An arginine on an exposed strand marks one end of the binding site on this target, a PAS domain-containing protein from Ferrovibrio. The site also takes in a loop bearing a proline and a histidine, and the C-terminal tail. Nothing here is measured in the lab: every structure is computed, and every effect is judged from the predicted interface.

Target: MAAPADGIRNVRYAQLDSVDRLSHPLLRRLHDEWLAAIPAGLPGYDFIDPHRLRYLLGYLLVIGVVRGVQDSMRFHYRLIGSDLVARVGRDVTGLWMDEHPDPEVARDGPPACRLAAETGQPVHITAQRVIFDKRYPLEYLLLPLANAGGSIDRLLIAQLYPPDAPRLPYGGGSPQEVA

The starting design, a 72-residue minibinder: MEEIKAKVEDDLIVVTVKNAEVVDPKEEVKKNFDLYKYYALEAYGDLDAKIDLVEYFYDIEVKKLYVIYRVR

Predicted starting complex, target first:
Amino acid sequence: MAAPADGIRNVRYAQLDSVDRLSHPLLRRLHDEWLAAIPAGLPGYDFIDPHRLRYLLGYLLVIGVVRGVQDSMRFHYRLIGSDLVARVGRDVTGLWMDEHPDPEVARDGPPACRLAAETGQPVHITAQRVIFDKRYPLEYLLLPLANAGGSIDRLLIAQLYPPDAPRLPYGGGSPQEVA
Amino acid sequence: MEEIKAKVEDDLIVVTVKNAEVVDPKEEVKKNFDLYKYYALEAYGDLDAKIDLVEYFYDIEVKKLYVIYRVR
């Protein structure tokens, strides 16, 4: 086994079968808010409202689901919260996930996103962020969102870092550096 | 073409810029800092209020920039 390099490692994902599987209370809250919207159909882009999601500002991503011929499916980074950019150390907005600079993300991210997009069900991910030979547990919740026609064309993702995980010296993504 | 609006709920002020062509969201917010802050304070109803920038992001699909403040 090669020693773990810096990046996202040990990705495990599954369709979420109970809110109790989510360890972080903010992810449970996000899931409950998403579930409450379901009787009107899958939520759309208007679910991504900073007032609704104020408790997770900085930790959200939006992934575009782009379908092609022969049941192909690619995932596009549409929106990445500024705190996530700072913790990852790069802004990958606009990239395809399968072309992500971290090859483990490029390999392991798309299957989890495909599961959410194909099933219309939430997906739970656990992983580790390796920084300076230390491992930090990560927890993600992937929520499918549908367009007006009912097609799942976006995923809302909340990605939580523990408070002791460092921010990387990347070109001033945080709001305090802008201010 | 660009349309700037702000919405206030409790202590959170969300400024949105619709039809925005943004290459670098950090630089865009930095460049227009005073303008976005003015829209935020005007929507809050107190130009002398103390507000902090707490988040920003740009959705490249819908060309919408979000600039989010919290009132101290």

At the outset, the binder's third strand and the loop after it run along target Arg78, Leu79 and Ser82. Its first two strands cover target Pro50, His51, Arg54 and Leu57, and its first helix meets the tail. All changes are to the binder, and each mutant is made from and compared with the baseline, the best design so far.

V62E is likely, relative to the starting design, to be beneficial for binding the target. Val62, in the loop after the third strand, only grazes target Tyr45 and Arg154, whereas the glutamate forms a salt bridge with target Arg78. An acid plausibly suits this arginine-rich patch, and the mutant becomes the baseline.

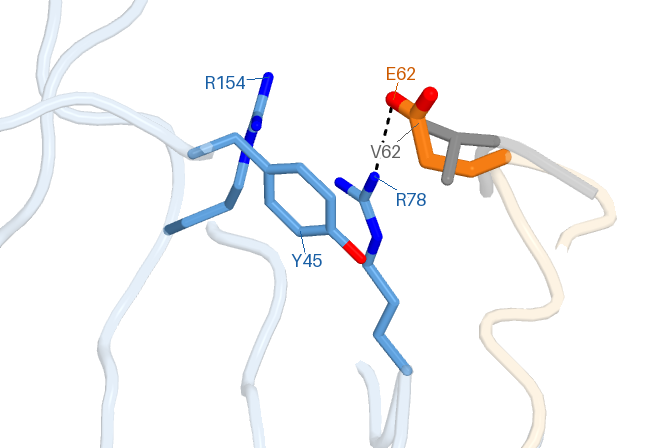
V62E beside target Tyr45, Arg78 and Arg154, with the old side chain in gray, the new one in orange and target residues in blue. Each close-up shows one of several predicted models, with close polar atoms joined by dashes; the text counts only contacts that most of the models share.

In silico, the D10E mutant's affinity is on par with the baseline. Binder Asp10, a loop residue, hardly reaches target Arg54, and the longer glutamate makes a salt bridge with it. Binder Lys26 meanwhile loses contact with target Val178, which may offset the gain. The change is not kept.

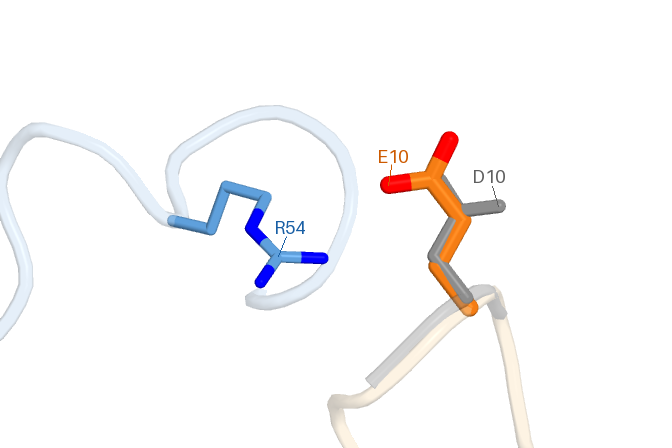
D10E beside target Arg54.

The predicted outcome of K26Y for engagement of the target is a loss. Lys26, on the binder's first helix, lies against target Gly172 and Val178 and pairs with Glu177. Tyrosine instead touches target Tyr170, Gly173, Ser174 and Pro175 and hydrogen-bonds to the Gly173 backbone, while binder Val29 and Leu53 come off target Val178. The new contacts apparently cannot replace the charge pair and hydrophobic packing, so Lys26 stays.

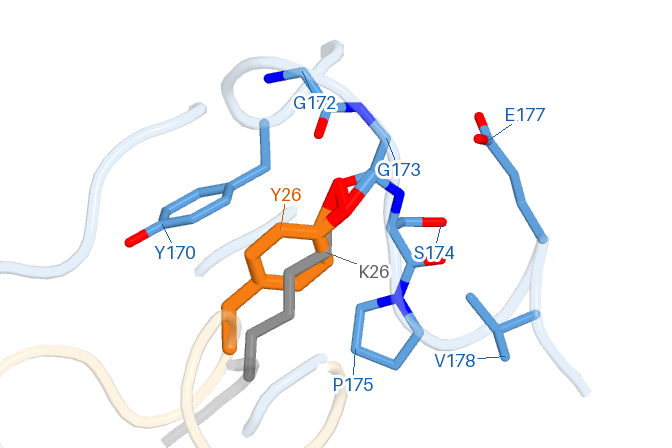
K26Y among target tail residues including Tyr170, Gly173, Pro175, Glu177 and Val178.

In this binder, E55D with E62S is predicted to reduce binding sharply. In the baseline, third-strand Glu55 hydrogen-bonds to the backbone of target Gly58 and Ser82 and to the Ser82 side chain, while binder Glu62 pairs with target Arg78. The mutant cannot be placed on the target with confidence, so its contacts are unknown and neither change can be blamed alone. Both are dropped.

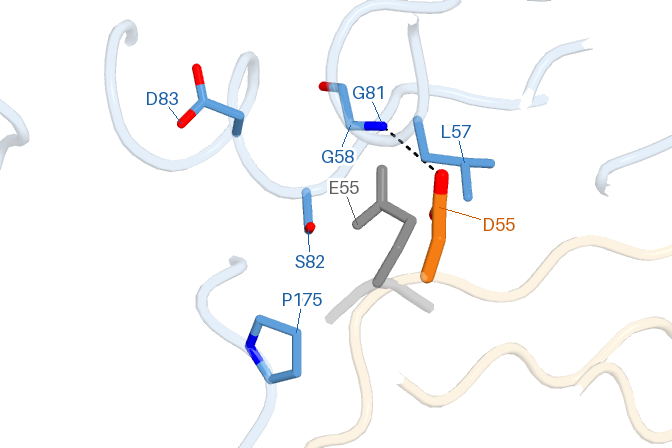
E55D near target Leu57, Gly58, Gly81, Ser82, Asp83 and Pro175.

The sequence containing E9K is expected to bind the target more tightly. Glutamate and lysine at this first-strand position both rest on target His51, and the only other difference is that binder Tyr56 leaves target Pro175. The contacts do not explain the gain. E9K joins V62E in the baseline.

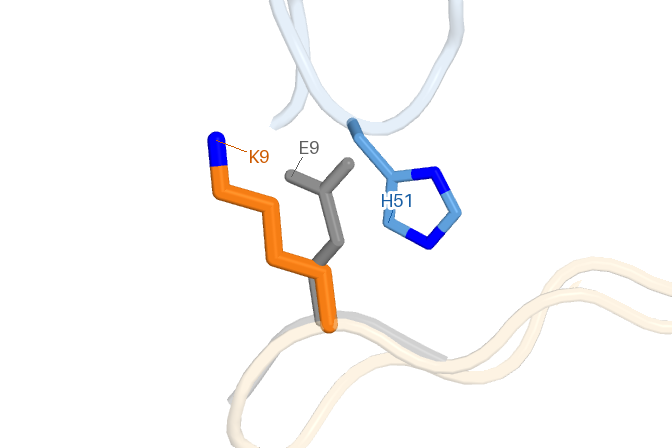
E9K beside target His51.

K26Y, now on the baseline carrying Lys9, is likely to be strongly detrimental to binding. The lysine's salt bridge with target Glu177, hydrogen bond to the Gly172 backbone and contact with Val178 give way to a contact with Gly173 alone. Binder Val29 and Lys30 also lose target Val178, and binder Lys7 loses its hydrogen bond to target His51. Tyrosine again seems to loosen the hold on the tail and is discarded.

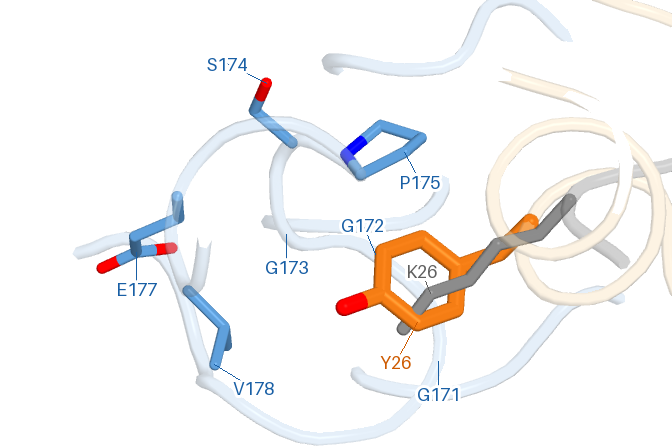
K26Y with target Gly171 to Pro175, Glu177 and Val178.

In silico, the V14F mutant's affinity declines steeply relative to the baseline. Val14, on the binder's second strand, sits against target Pro50 and His51, and with phenylalanine no reliable binding arrangement emerges. The ring is probably too large for the space, and valine remains.

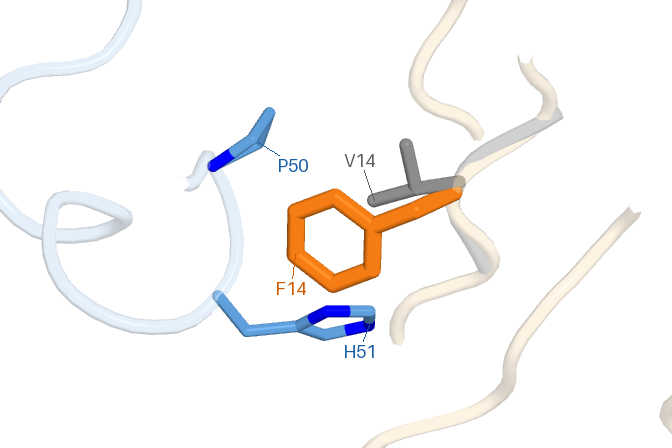
V14F overlaid on the baseline's pose, beside target Pro50 and His51.

For Y39H with F57M, the computed outcome is an improvement in engagement of the target. Binder position 39, on the first helix, has no lasting target contact with either residue. On the third strand, Phe57 touches target Leu79 and Gly81, methionine keeps only Leu79, and binder Tyr66 now reaches that leucine too. A flexible side chain may let this hydrophobic cluster settle, but neither change is tested alone, so the credit belongs to the pair. Both enter the baseline.

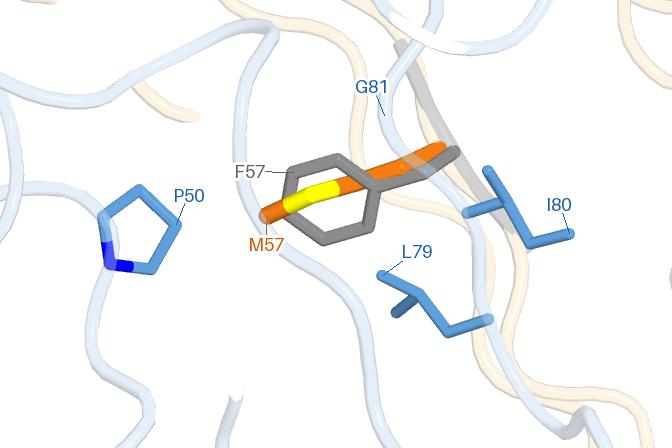
F57M near target Pro50, Leu79, Ile80 and Gly81.

In this binder, K9R is not predicted to alter binding appreciably. Arginine keeps the lysine's contact with target His51 and adds a hydrogen bond to its backbone, and binder Lys26 regains target Val178. Either long, basic side chain appears to serve, and the baseline keeps Lys9.

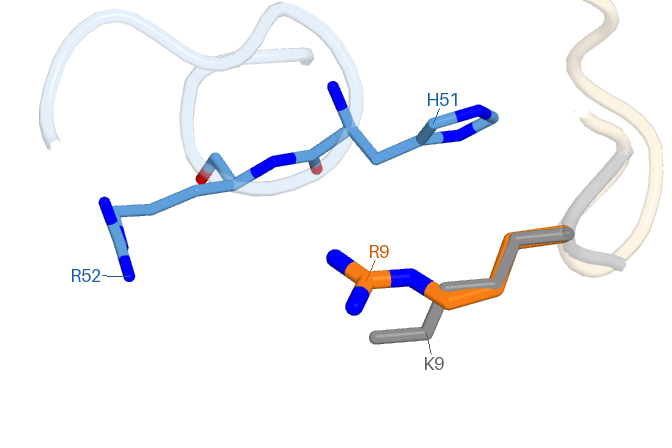
K9R beside target His51 and Arg52.

The sequence containing L12K is expected to bind the target far more loosely. Leu12, on the binder's second strand, nestles among target His51, Arg54 and Leu57, and the mutant has no dependable placement. Lysine presumably weakens the hydrophobic packing while bringing a positive charge close to that arginine. Leucine is retained.

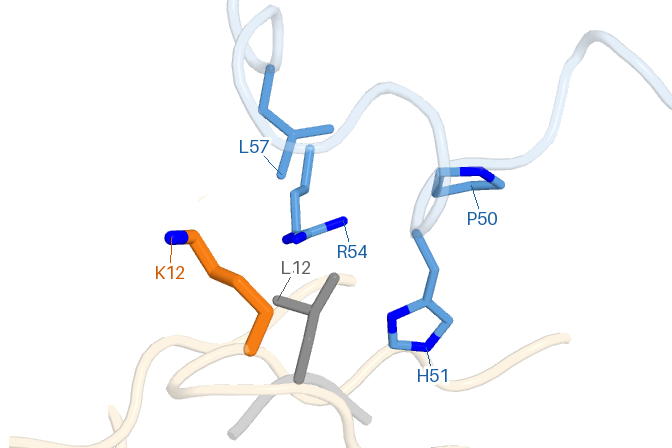
L12K among target Pro50, His51, Arg54 and Leu57.

V14L is likely, relative to the baseline, to be highly detrimental to binding. Leucine keeps the valine's contact with target Pro50 but loses His51. Binder Lys7 loses its hydrogen bond to target His51, binder Asp11 its salt bridge with target Arg54, and binder Asp59 its contact with target Leu79. Taken with V14F, this suggests that extra bulk pushes the binder's sheet off the target loop. Val14 stays.

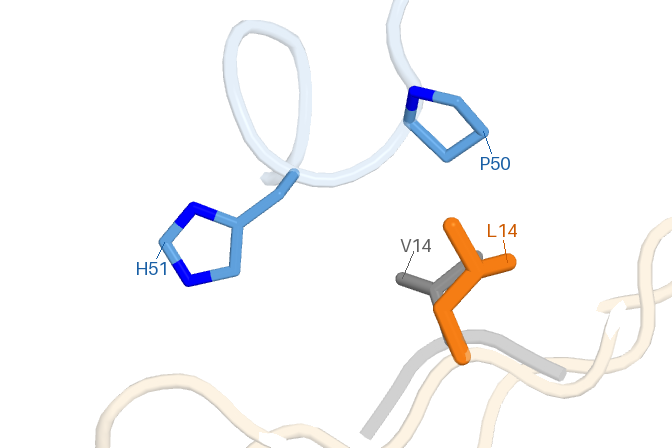
V14L beside target Pro50 and His51.

In silico, the Y58P mutant's affinity falls far below the baseline's. Binder Tyr58 only brushes target Arg78 and Leu79, and proline does pack against that leucine. Despite some gains nearby, however, binder Tyr56 loses its packing with target Ser82, Gly173 and Val178. Proline restricts the backbone and lacks an amide hydrogen, so it probably distorts the third strand. The change is dropped.

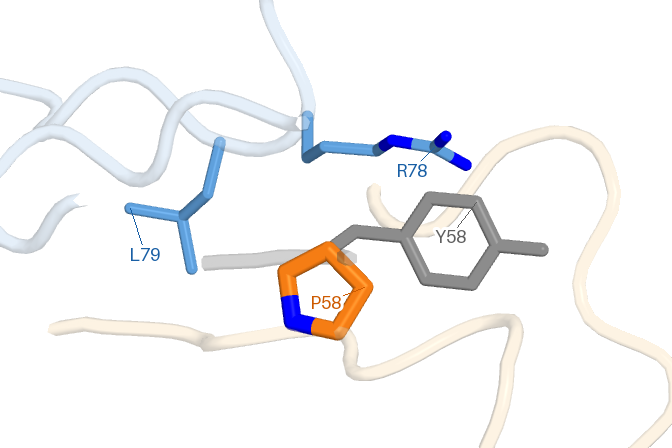
Y58P beside target Arg78 and Leu79.

The modelled outcome of K26Y with E55N is a loss of engagement. Binder Tyr26 trades the salt bridge with target Glu177 for contacts with Tyr170, Gly171, Gly173 and Pro175. Binder Asn55 keeps a hydrogen bond to the target Ser82 backbone but gives up the Ser82 side chain, Gly58 and Leu57. K26Y is already unfavorable alone, so the share due to E55N is unclear. Neither is carried forward.

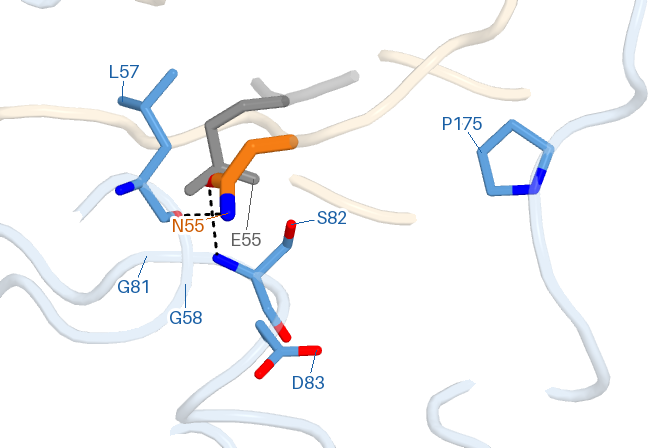
E55N near target Leu57, Gly58, Gly81, Ser82, Asp83 and Pro175.

In this binder, I60K is predicted to reduce binding greatly. The loop residue Ile60 lies against target His76, Arg78 and Thr93, with a backbone-to-backbone hydrogen bond to Arg78. Lysine holds no consistent contact, and neighboring binder Asp59 stops packing against target Arg78 and Leu79. A positive charge in place of a hydrophobic anchor probably fits poorly beside the arginine. Ile60 stays.

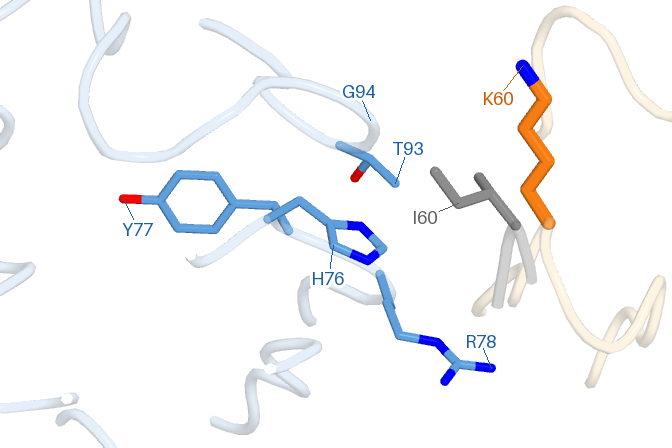
I60K among target His76, Tyr77, Arg78, Thr93 and Gly94.

The sequence containing Y66I is expected to bind the target more loosely. Tyr66, on the binder's fourth strand, spans target Pro50 and Leu79, while isoleucine just skims the proline. The shorter side chain seems unable to bridge these parts of the site, and the baseline is unchanged.

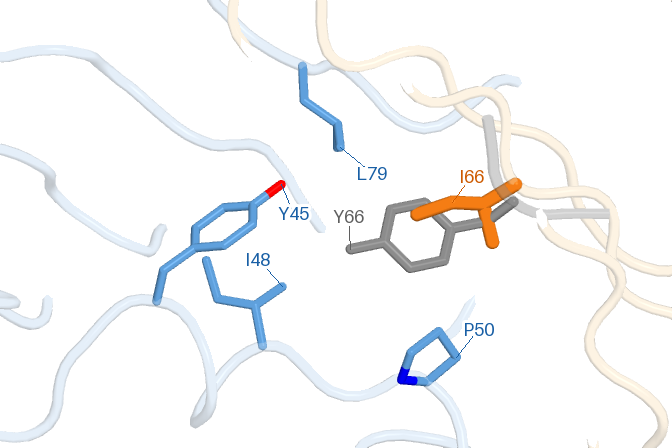
Y66I near target Tyr45, Ile48, Pro50 and Leu79.

L53V with E55W is likely to be very detrimental to binding the target. Third-strand Leu53 touches target Pro175 and Val178, contacts that valine does not maintain. Binder Trp55 lies against target Leu57 and Gly58 and hydrogen-bonds to the Leu57 backbone, but lacks the glutamate's hydrogen bonds to Gly58 and Ser82. Either loss could contribute, and both changes are discarded.

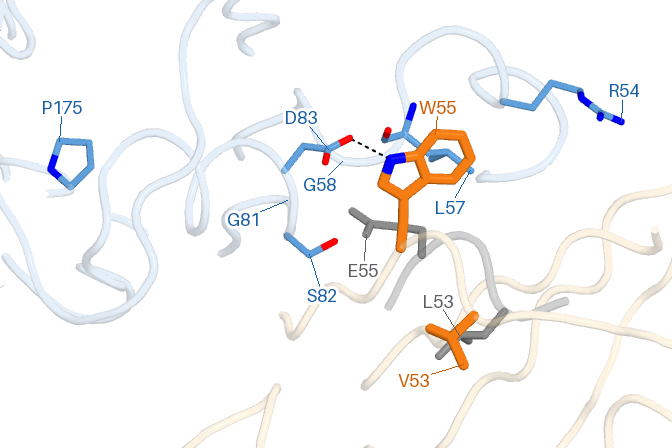
E55W and L53V near target residues including Arg54, Leu57, Gly58, Ser82 and Pro175.

In silico, the affinity of the single E55D mutant declines relative to the baseline. Aspartate keeps the glutamate's contact with target Leu57 and hydrogen bonds to Gly58 and Ser82. Farther along, though, binder Asp59 loses packing with target Arg78, and binder Ile60 with target Thr93. Reaching the same partners with a shorter side chain may shift the strand. Glu55 remains.

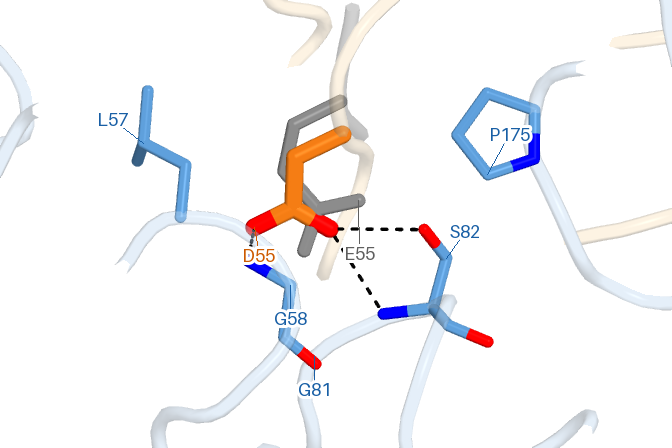
E55D near target Leu57, Gly58, Gly81, Ser82 and Pro175.

The predicted outcome of E62Y for engagement of the target is essentially no change. Binder Glu62 by now touches target Tyr45 and forms salt bridges with Arg78 and Arg154. Tyrosine rests on target Tyr45 and Arg154 and hydrogen-bonds to the latter. Binder Asp59 loses target Arg78, but binder Glu61 takes up salt bridges with both arginines, which may compensate. Glu62 is kept.

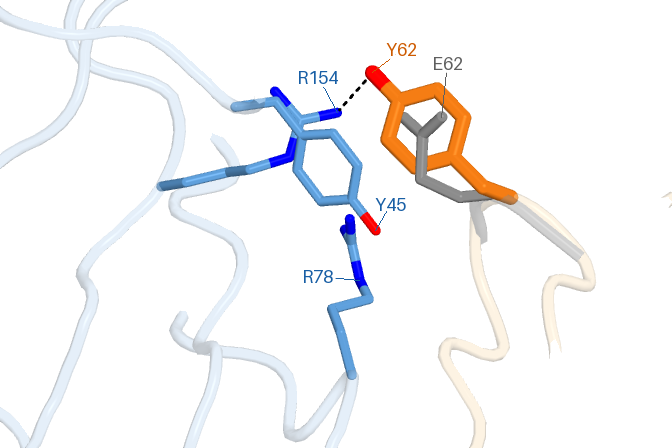
E62Y beside target Tyr45, Arg78 and Arg154.

The best design overall carries E9K, Y39H, F57M and V62E. It is predicted to bind far better than the starting design, and its interface is modelled with confidence.

Final design: MEEIKAKVKDDLIVVTVKNAEVVDPKEEVKKNFDLYKYHALEAYGDLDAKIDLVEYMYDIEEKKLYVIYRVR

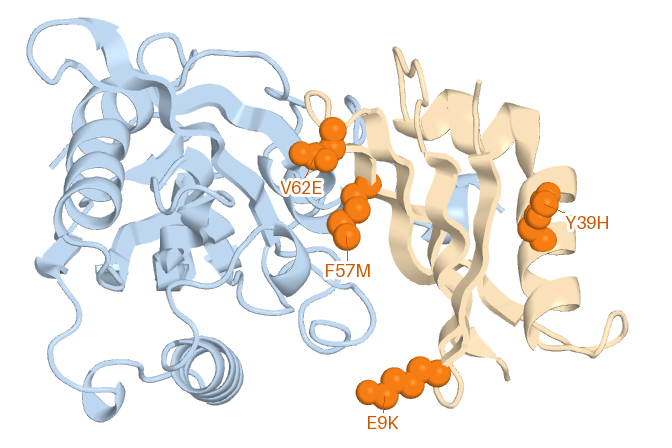
The final complex, with the target in pale blue, the binder in pale orange and the side chains changed by E9K, Y39H, F57M and V62E as orange spheres.

Against this target, the predictions favor an undistorted third strand anchored at both ends. Binder position 55 does best with glutamate, which reaches target Gly58 and Ser82, and position 60 with a hydrophobic isoleucine against target His76, Arg78 and Thr93. Acidic residues in the same binder loop suit target Arg78 and Arg154, although tyrosine does about as well as glutamate at 62. Target Leu79 is well covered by the long aromatic side chain of binder Tyr66 and by Met57, the latter favored only as tested, together with His39.

At the target's Pro50 and His51 loop, the predictions favor a small valine at binder position 14, a hydrophobic leucine at 12, and lysine or arginine at 9. At the tail, they favor binder Lys26 opposite target Glu177, with hydrophobic packing on Val178 preserved. They argue against extra bulk at binder position 14, lysine at 12 or 60, proline at 58, tyrosine at 26, isoleucine at 66 and a shorter acid at 55.